# Tuning an antibody Fv against a Paludibacter DUF4974 protein

The target is a DUF4974 domain-containing protein from Paludibacter, possibly just one domain of it.

Target: MNYRKWTLTFFFITTFTVAQSQNIGKTKLEWNYNGTLDNVLKAIGDDYNIHFVYDSLQLQNINVTYYAFEENTLSRLFDEWKNQWNLFSYVEKDRTVLITNKPLTHNERKERITELTKK

Starting Fv: VH: QVQLVQSGPEVKKPGASVKVSCKASGYTFKYAYYSWVRQAPGQGLEWLGWISDYDGKTNYAQKFQGRVTMTTDTSTSTASMELRSLRSDDTAVYYCARFSPFISEVKGSNQPTEYLPWGQGTLVTVSS VL: DIQMTQSPVSLSASVGDRVTITCRASQSIGGYLNWYQQKPGRAPKLLIYYANNLQTGGPSRFSGRGSETEFSLTISSLQPEDFATYYCQQLYKGTLTFGQGTKLEIK

Backbone model:
């Protein structure tokens, strides 16, 4: 009886963790954002508890205005960034999103995150 | 340059249907909304609805629910609007416009980002 | 449905005049409002987006103000080419309704 309770608790913890990780891309934008893409990423990160990792110099020249015209997901923005500026968004563990200007392998993503967070 | 080129004028009898097409070229954002707007002679602008070519989602103005169907073909960059059960008061110029709620510009670019370009319009005449 | 009410319906003014056109929404729409200029026989042309952003390449004499329910378009010094009909359009929560239009005639 008790060890089956433990199994159910583990299932809920695992399901909740996977749902949060898979849901970053499904995050719906509820606020207007206006400014440089660098500043907009900081604002989105603060609003939705997302750790964006990127080279800020790569984003300083891009100005954006995003409105919640209808419910649009963060994945829709990732697609627009890729289409417009060749920016690649990788959802990683611990609610981290790596943004790069070229496609990266899994090992290259881990290395790049370490490099950009070494401050 | 962003261009929206619409199909040619149409003359229809009451009760018929009309399909107007809108071909887009030269745009920078791959997915967008196509809005359809009409203007009867001497009248203001009237919105019919929009379609998203990202996911095919539509939203029709209540006045046109049941009479309008909008489609897109992403492979040809073409949006289409069909209006059924035509009446004489459907006589108007029909416009398409392409837009995104994700407006962006790059500093130092010499090319202006054109937001919400419109097609040239398509005259649809409905007469007996 | 969100109703957009423009005033005045028509306006006559002289070259060099400062002109203000207003648009009122029946409910709050935040900043989700565009302004269009339409000349006779031509498609409408976007002038102002998101209440106060001048479309790239647009004349600096045009400005937009307002939020929520009250919006205005101002031409600081009217030019002969500004003879046109002006429309506001709301884009709030997936509907795209227009005001009735304001016809601007140059004296």

Numbering runs sequentially along each chain. All structures and binding outcomes here are predictions from modelled interfaces, not measurements.

The heavy-chain CDR-H3 lies along a target strand, making backbone hydrogen bonds with Asn61, Asn63, Thr65 and Tyr67, while its Phe102 nestles between target Tyr66 and the helix carrying Leu77. Both chains surround target Phe69, and heavy-chain Lys57 forms a salt bridge with neighbouring Glu70.

## Heavy-chain K30Q, W50N and K57R

This candidate is predicted to be a worse binder than the start. The replacements alter CDR-H1 and CDR-H2 residues that touched target Asn83, Phe69 and Glu70. No reliable pose emerges, and the blame cannot be divided.

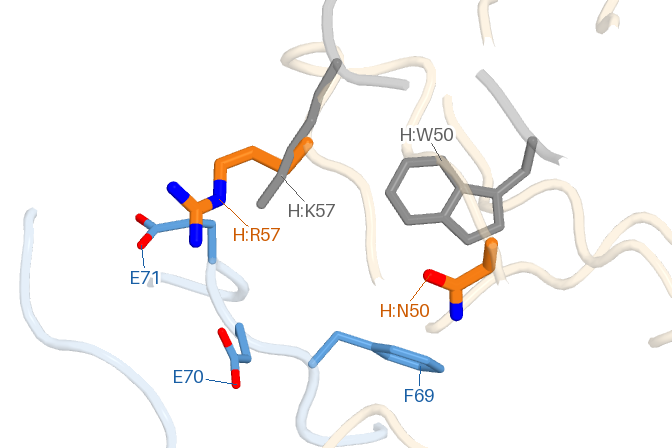
Heavy-chain K57R and W50N near target Phe69, Glu70 and Glu71, with old side chains gray, new ones orange and the target blue. The close-ups each come from a single predicted structure, whose polar contacts are dashed; some don't hold up in repeat predictions, and the text doesn't count them.

## Heavy-chain F29S

Predicted binding strength for F29S is far higher than for the start. In CDR-H1, phenylalanine only grazed target Glu80 and Gln84, whereas serine hydrogen-bonds to Glu80. Heavy-chain Lys30 and Tyr31 also engage target Asp79, although Tyr33 lets go of Glu70. A small polar residue apparently helps the loop settle against this charged helix. F29S becomes the working design.

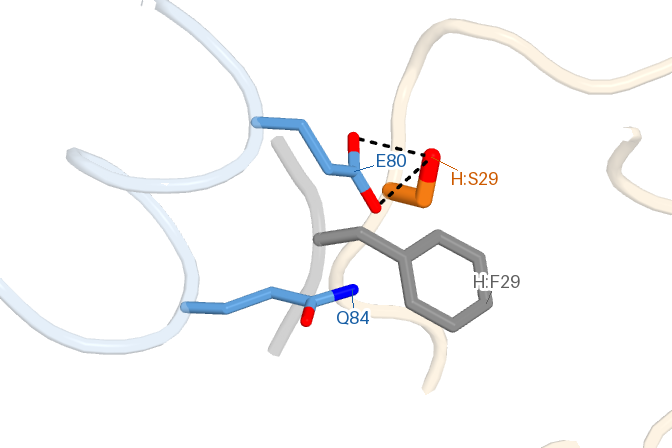
Heavy-chain F29S beside target Glu80 and Gln84.

## Heavy-chain W50D

W50D sharply decreases predicted affinity. Tryptophan lay against target Phe69 and Glu70, while aspartate makes no lasting contact, and light-chain Tyr32 loses its original hydrogen bonds. Trading a broad ring for a short acid probably uncovers Phe69 and adds an unwelcome charge near Glu70.

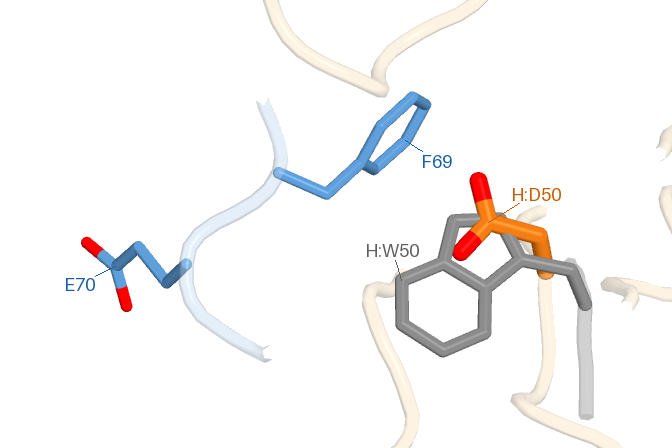
Heavy-chain W50D with target Phe69 and Glu70.

## Heavy-chain Y31F

The model suggests that Y31F leaves affinity about where it was. Without the hydroxyl, the hydrogen bond to target Asp79 disappears, as does the salt bridge from heavy-chain Lys30. The ring instead packs among target Tyr66, Asn72, Arg76, Leu77 and Glu80, which may compensate. The working design keeps tyrosine.

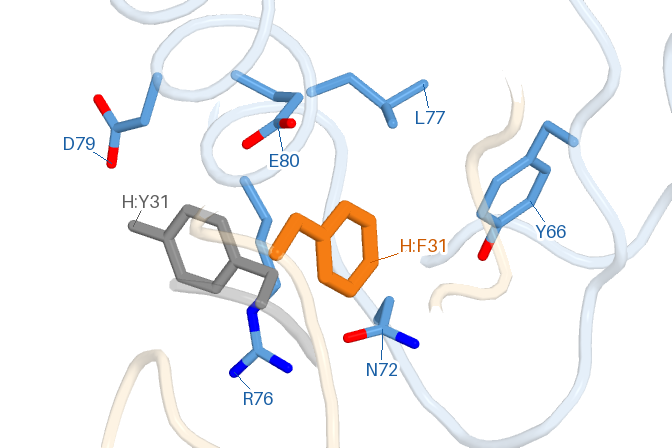
Heavy-chain Y31F among target Tyr66, Asn72, Arg76, Leu77, Asp79 and Glu80.

## Heavy-chain E105Y

The E105Y variant is predicted to bind less strongly. This CDR-H3 position keeps its backbone hydrogen bond to target Asn63, and tyrosine adds packing there, so the contacts do not explain the loss.

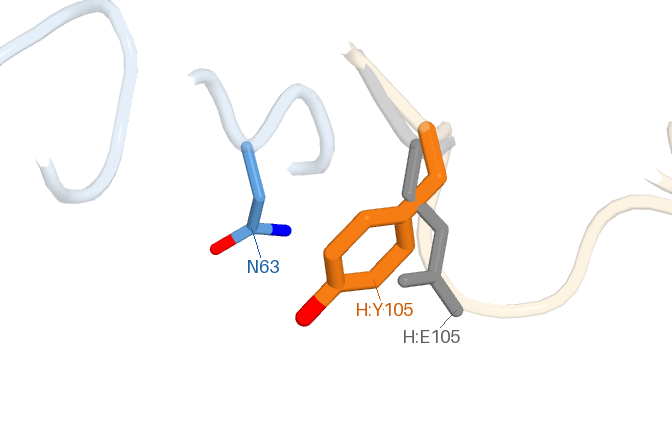
Heavy-chain E105Y beside target Asn63.

## Heavy-chain P101Y and F102P, light-chain Y49N

The verdict on this trio is a large predicted loss, with no dependable pose. Heavy-chain Pro101 paired with the backbone of target Tyr67, and Phe102 filled the space between strand and helix. Light-chain Tyr49, in the framework, only brushed the target. The CDR-H3 replacements are the likelier culprits, though neither is isolated.

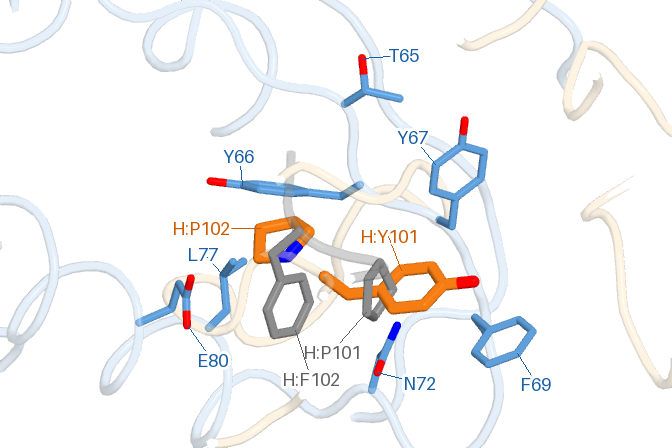
Heavy-chain P101Y and F102P laid onto the earlier pose, near target Tyr66, Tyr67, Phe69 and Leu77.

## Heavy-chain Y31W and S104Y, light-chain G30P and G94Y

This candidate is expected to be a worse binder. Heavy-chain Trp31 reaches target Tyr66 and Leu77 but gives up the Asp79 hydrogen bond, and Tyr104 swaps serine's bond to target Gln84 for one to Glu80. Light-chain Pro30 stays clear of the target, while Tyr94 rests on Glu70. The larger rings add packing, but no single cause of the loss stands out.

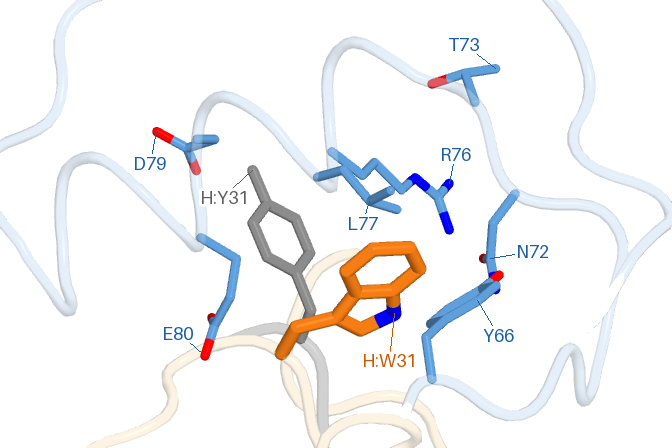
Heavy-chain Y31W near target Tyr66, Arg76, Leu77 and Asp79.

## Heavy-chain I103T

Binding strength for I103T seems lower than for the working design in the model. Threonine keeps the backbone pairing with target Thr65 and adds a hydrogen bond, but loses isoleucine's packing on Thr65 and Tyr67. Light-chain Tyr50 also leaves Tyr67. Nonpolar cover of that ring appears to be worth more than the new bond.

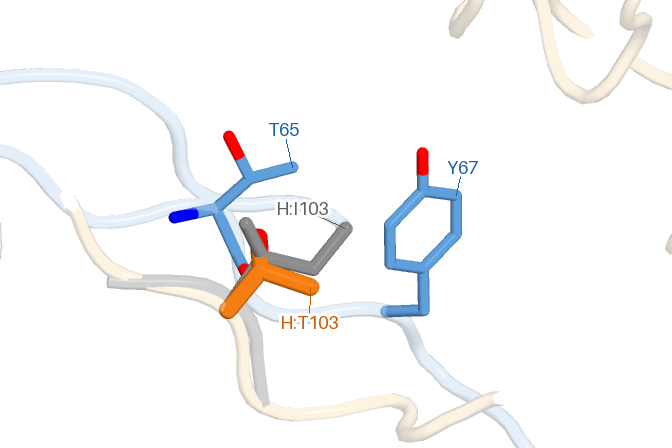
Heavy-chain I103T against target Thr65 and Tyr67.

## Heavy-chain T28R and F102E, light-chain Y50H

Together these replacements greatly decrease predicted affinity, and the pose becomes uncertain. Heavy-chain Thr28 had little contact, whereas light-chain Tyr50 covered target Asn32, Asn34, Thr65 and Tyr67. F102E would put an acid beside target Leu77 and Glu80, a plausible but unseparated cause.

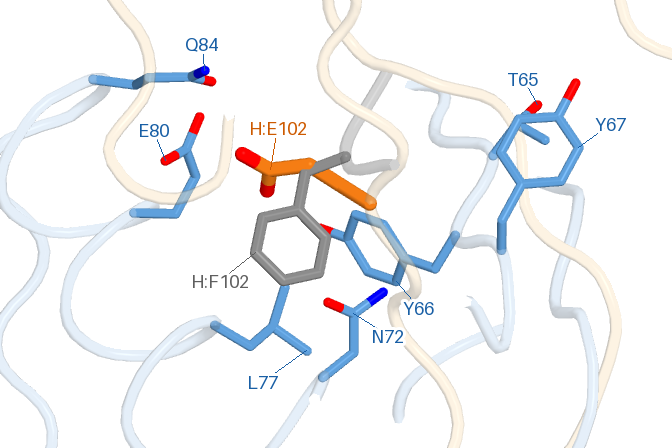
Heavy-chain F102E laid onto the earlier pose, near target Tyr66, Leu77 and Glu80.

## Heavy-chain Y31K

The model suggests that Y31K leaves affinity far lower, with no trustworthy pose. Target Asp79 might seem a good partner for lysine, but tyrosine also lay against positively charged Arg76. Since phenylalanine is tolerated, the ring probably matters more than the hydrogen bond.

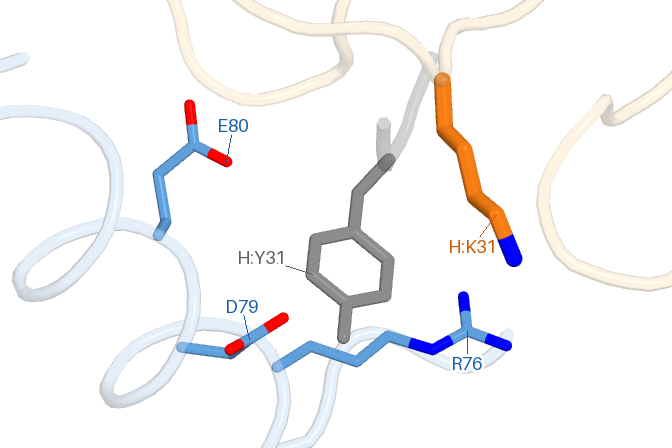
Heavy-chain Y31K laid onto the earlier pose, near target Arg76, Asp79 and Glu80.

## Heavy-chain Y31W and Y54R, light-chain G30P

This variant is predicted to bind much less strongly. Heavy-chain Trp31 again trades the target Asp79 bond for packing, and light-chain Pro30 merely skims the target. In CDR-H2, Arg54 replaces a lightly touching tyrosine and sits close to target Arg76. Repulsion may contribute, though the other two replacements also appeared in an earlier predicted loss.

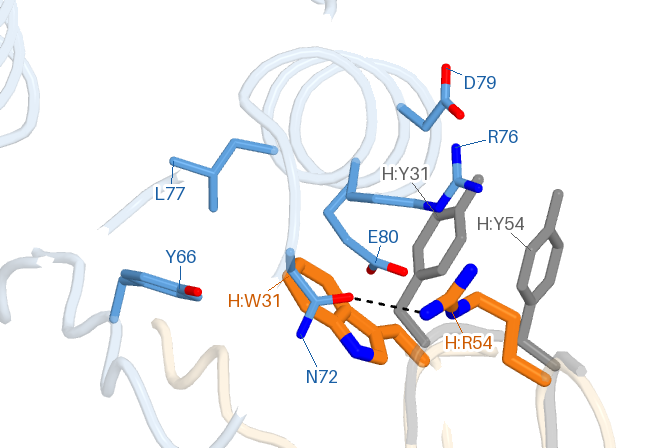
Heavy-chain Y31W and Y54R near target Tyr66, Arg76, Asp79 and Glu80.

## Heavy-chain P101A

For P101A, the computed verdict is a large loss, without a credible pose. Proline packed on target Asn72 and made a backbone hydrogen bond to Tyr67. Alanine could make that same bond, so proline's rigidity probably matters, perhaps by shaping CDR-H3 for strand pairing.

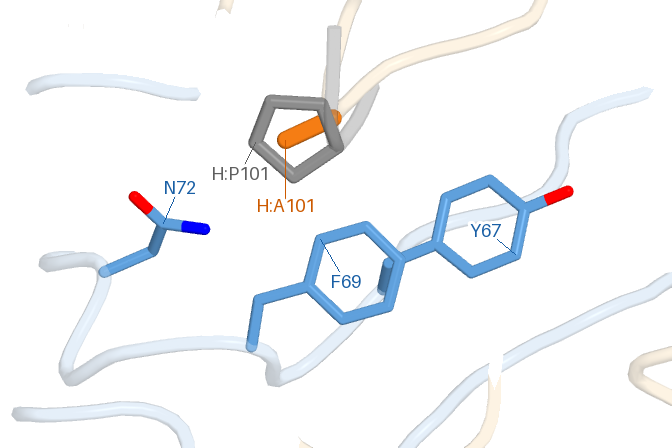
Heavy-chain P101A laid onto the earlier pose, near target Tyr67, Phe69 and Asn72.

## Heavy-chain K107I, light-chain G30E, Y32V and G94K

This candidate is expected to be a better binder. Heavy-chain Ile107 keeps the backbone bond to target Asn61 and extends its packing to Ile62 and Asn63, as suits a strand-favoring residue. Light-chain Lys94 forms a salt bridge with target Glu70, and light-chain Glu30 lightly meets target Trp31 and Asn32. Light-chain Val32 loses tyrosine's hydrogen bonds but still packs on target Asn32 and Tyr67. All four enter the working design, sharing the credit.

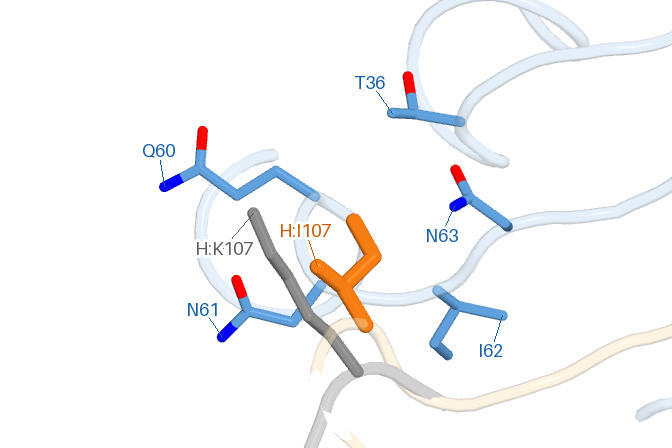
Heavy-chain K107I beside target Asn61, Ile62 and Asn63.

## Heavy-chain P101R, I103H and S104F, light-chain Y50F

Predicted binding strength for this variant is far below the working design's. Heavy-chain Arg101 gains a salt bridge with target Glu70, but both it and His103 lose their backbone pairing. Phe104 still touches target Trp85 but drops the Gln84 hydrogen bond, while light-chain Phe50 keeps tyrosine's contacts. The broken strand pairing is the likeliest explanation.

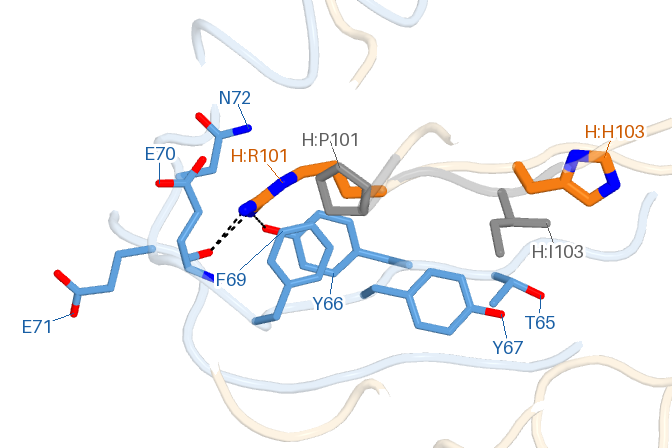
Heavy-chain P101R and I103H near target Thr65, Tyr66, Tyr67 and Glu70.

## Heavy-chain V106P, I107V and L116F

These CDR-H3 replacements increase predicted affinity. Pro106 packs on target Trp85, where valine only grazed Asn61. Val107 keeps the Asn61 backbone bond and Ile62 packing, and Phe116 reaches target Tyr67, which leucine did not. Added cover of these aromatic rings may explain the gain, though no replacement is isolated. All three are carried forward.

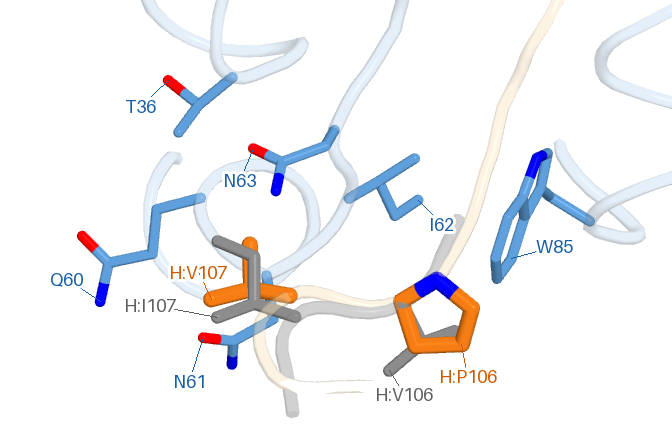
Heavy-chain I107V and V106P near target Asn61, Ile62, Asn63 and Trp85.

## The resulting design

The best design overall is this last candidate: VH: QVQLVQSGPEVKKPGASVKVSCKASGYTSKYAYYSWVRQAPGQGLEWLGWISDYDGKTNYAQKFQGRVTMTTDTSTSTASMELRSLRSDDTAVYYCARFSPFISEPVGSNQPTEYFPWGQGTLVTVSS VL: DIQMTQSPVSLSASVGDRVTITCRASQSIEGVLNWYQQKPGRAPKLLIYYANNLQTGGPSRFSGRGSETEFSLTISSLQPEDFATYYCQQLYKKTLTFGQGTKLEIK

It carries heavy-chain F29S, V106P, K107V and L116F, plus light-chain G30E, Y32V and G94K. It is predicted to bind far better than the start, with a confidently modelled interface, although the light-chain Lys94 salt bridge no longer appears.

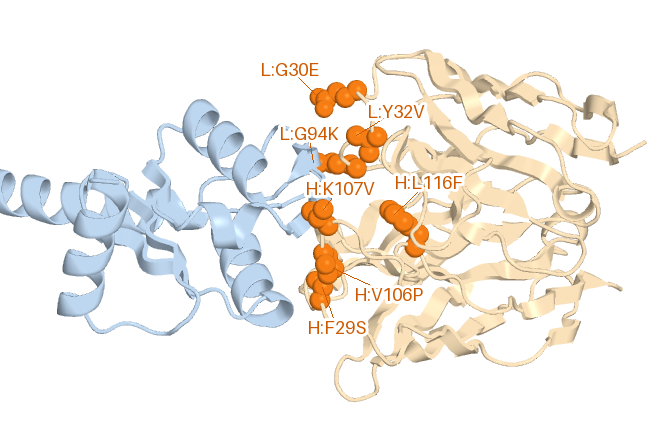
The final complex, with the target pale blue, the binder pale orange and changed side chains as orange spheres.

## What this target wants

The predictions favor a CDR-H3 that pairs with the target backbone from Asn61 to Tyr67. In the heavy chain, that means rigid Pro101, nonpolar Ile103 and probably aromatic Phe102, which is only ever replaced in combination. Pro106, Val107 and Phe116 are favored as a group, packing on target Trp85, Ile62 and Tyr67.

Against the target helix, they favor small, polar heavy-chain Ser29 and tyrosine or phenylalanine at heavy-chain 31. Target Phe69 suits a broad ring such as heavy-chain Trp50.

They disfavor acid at heavy-chain 50, tyrosine at heavy-chain 105, positive charge near target Arg76, and new polar contacts bought at the cost of packing or backbone pairing.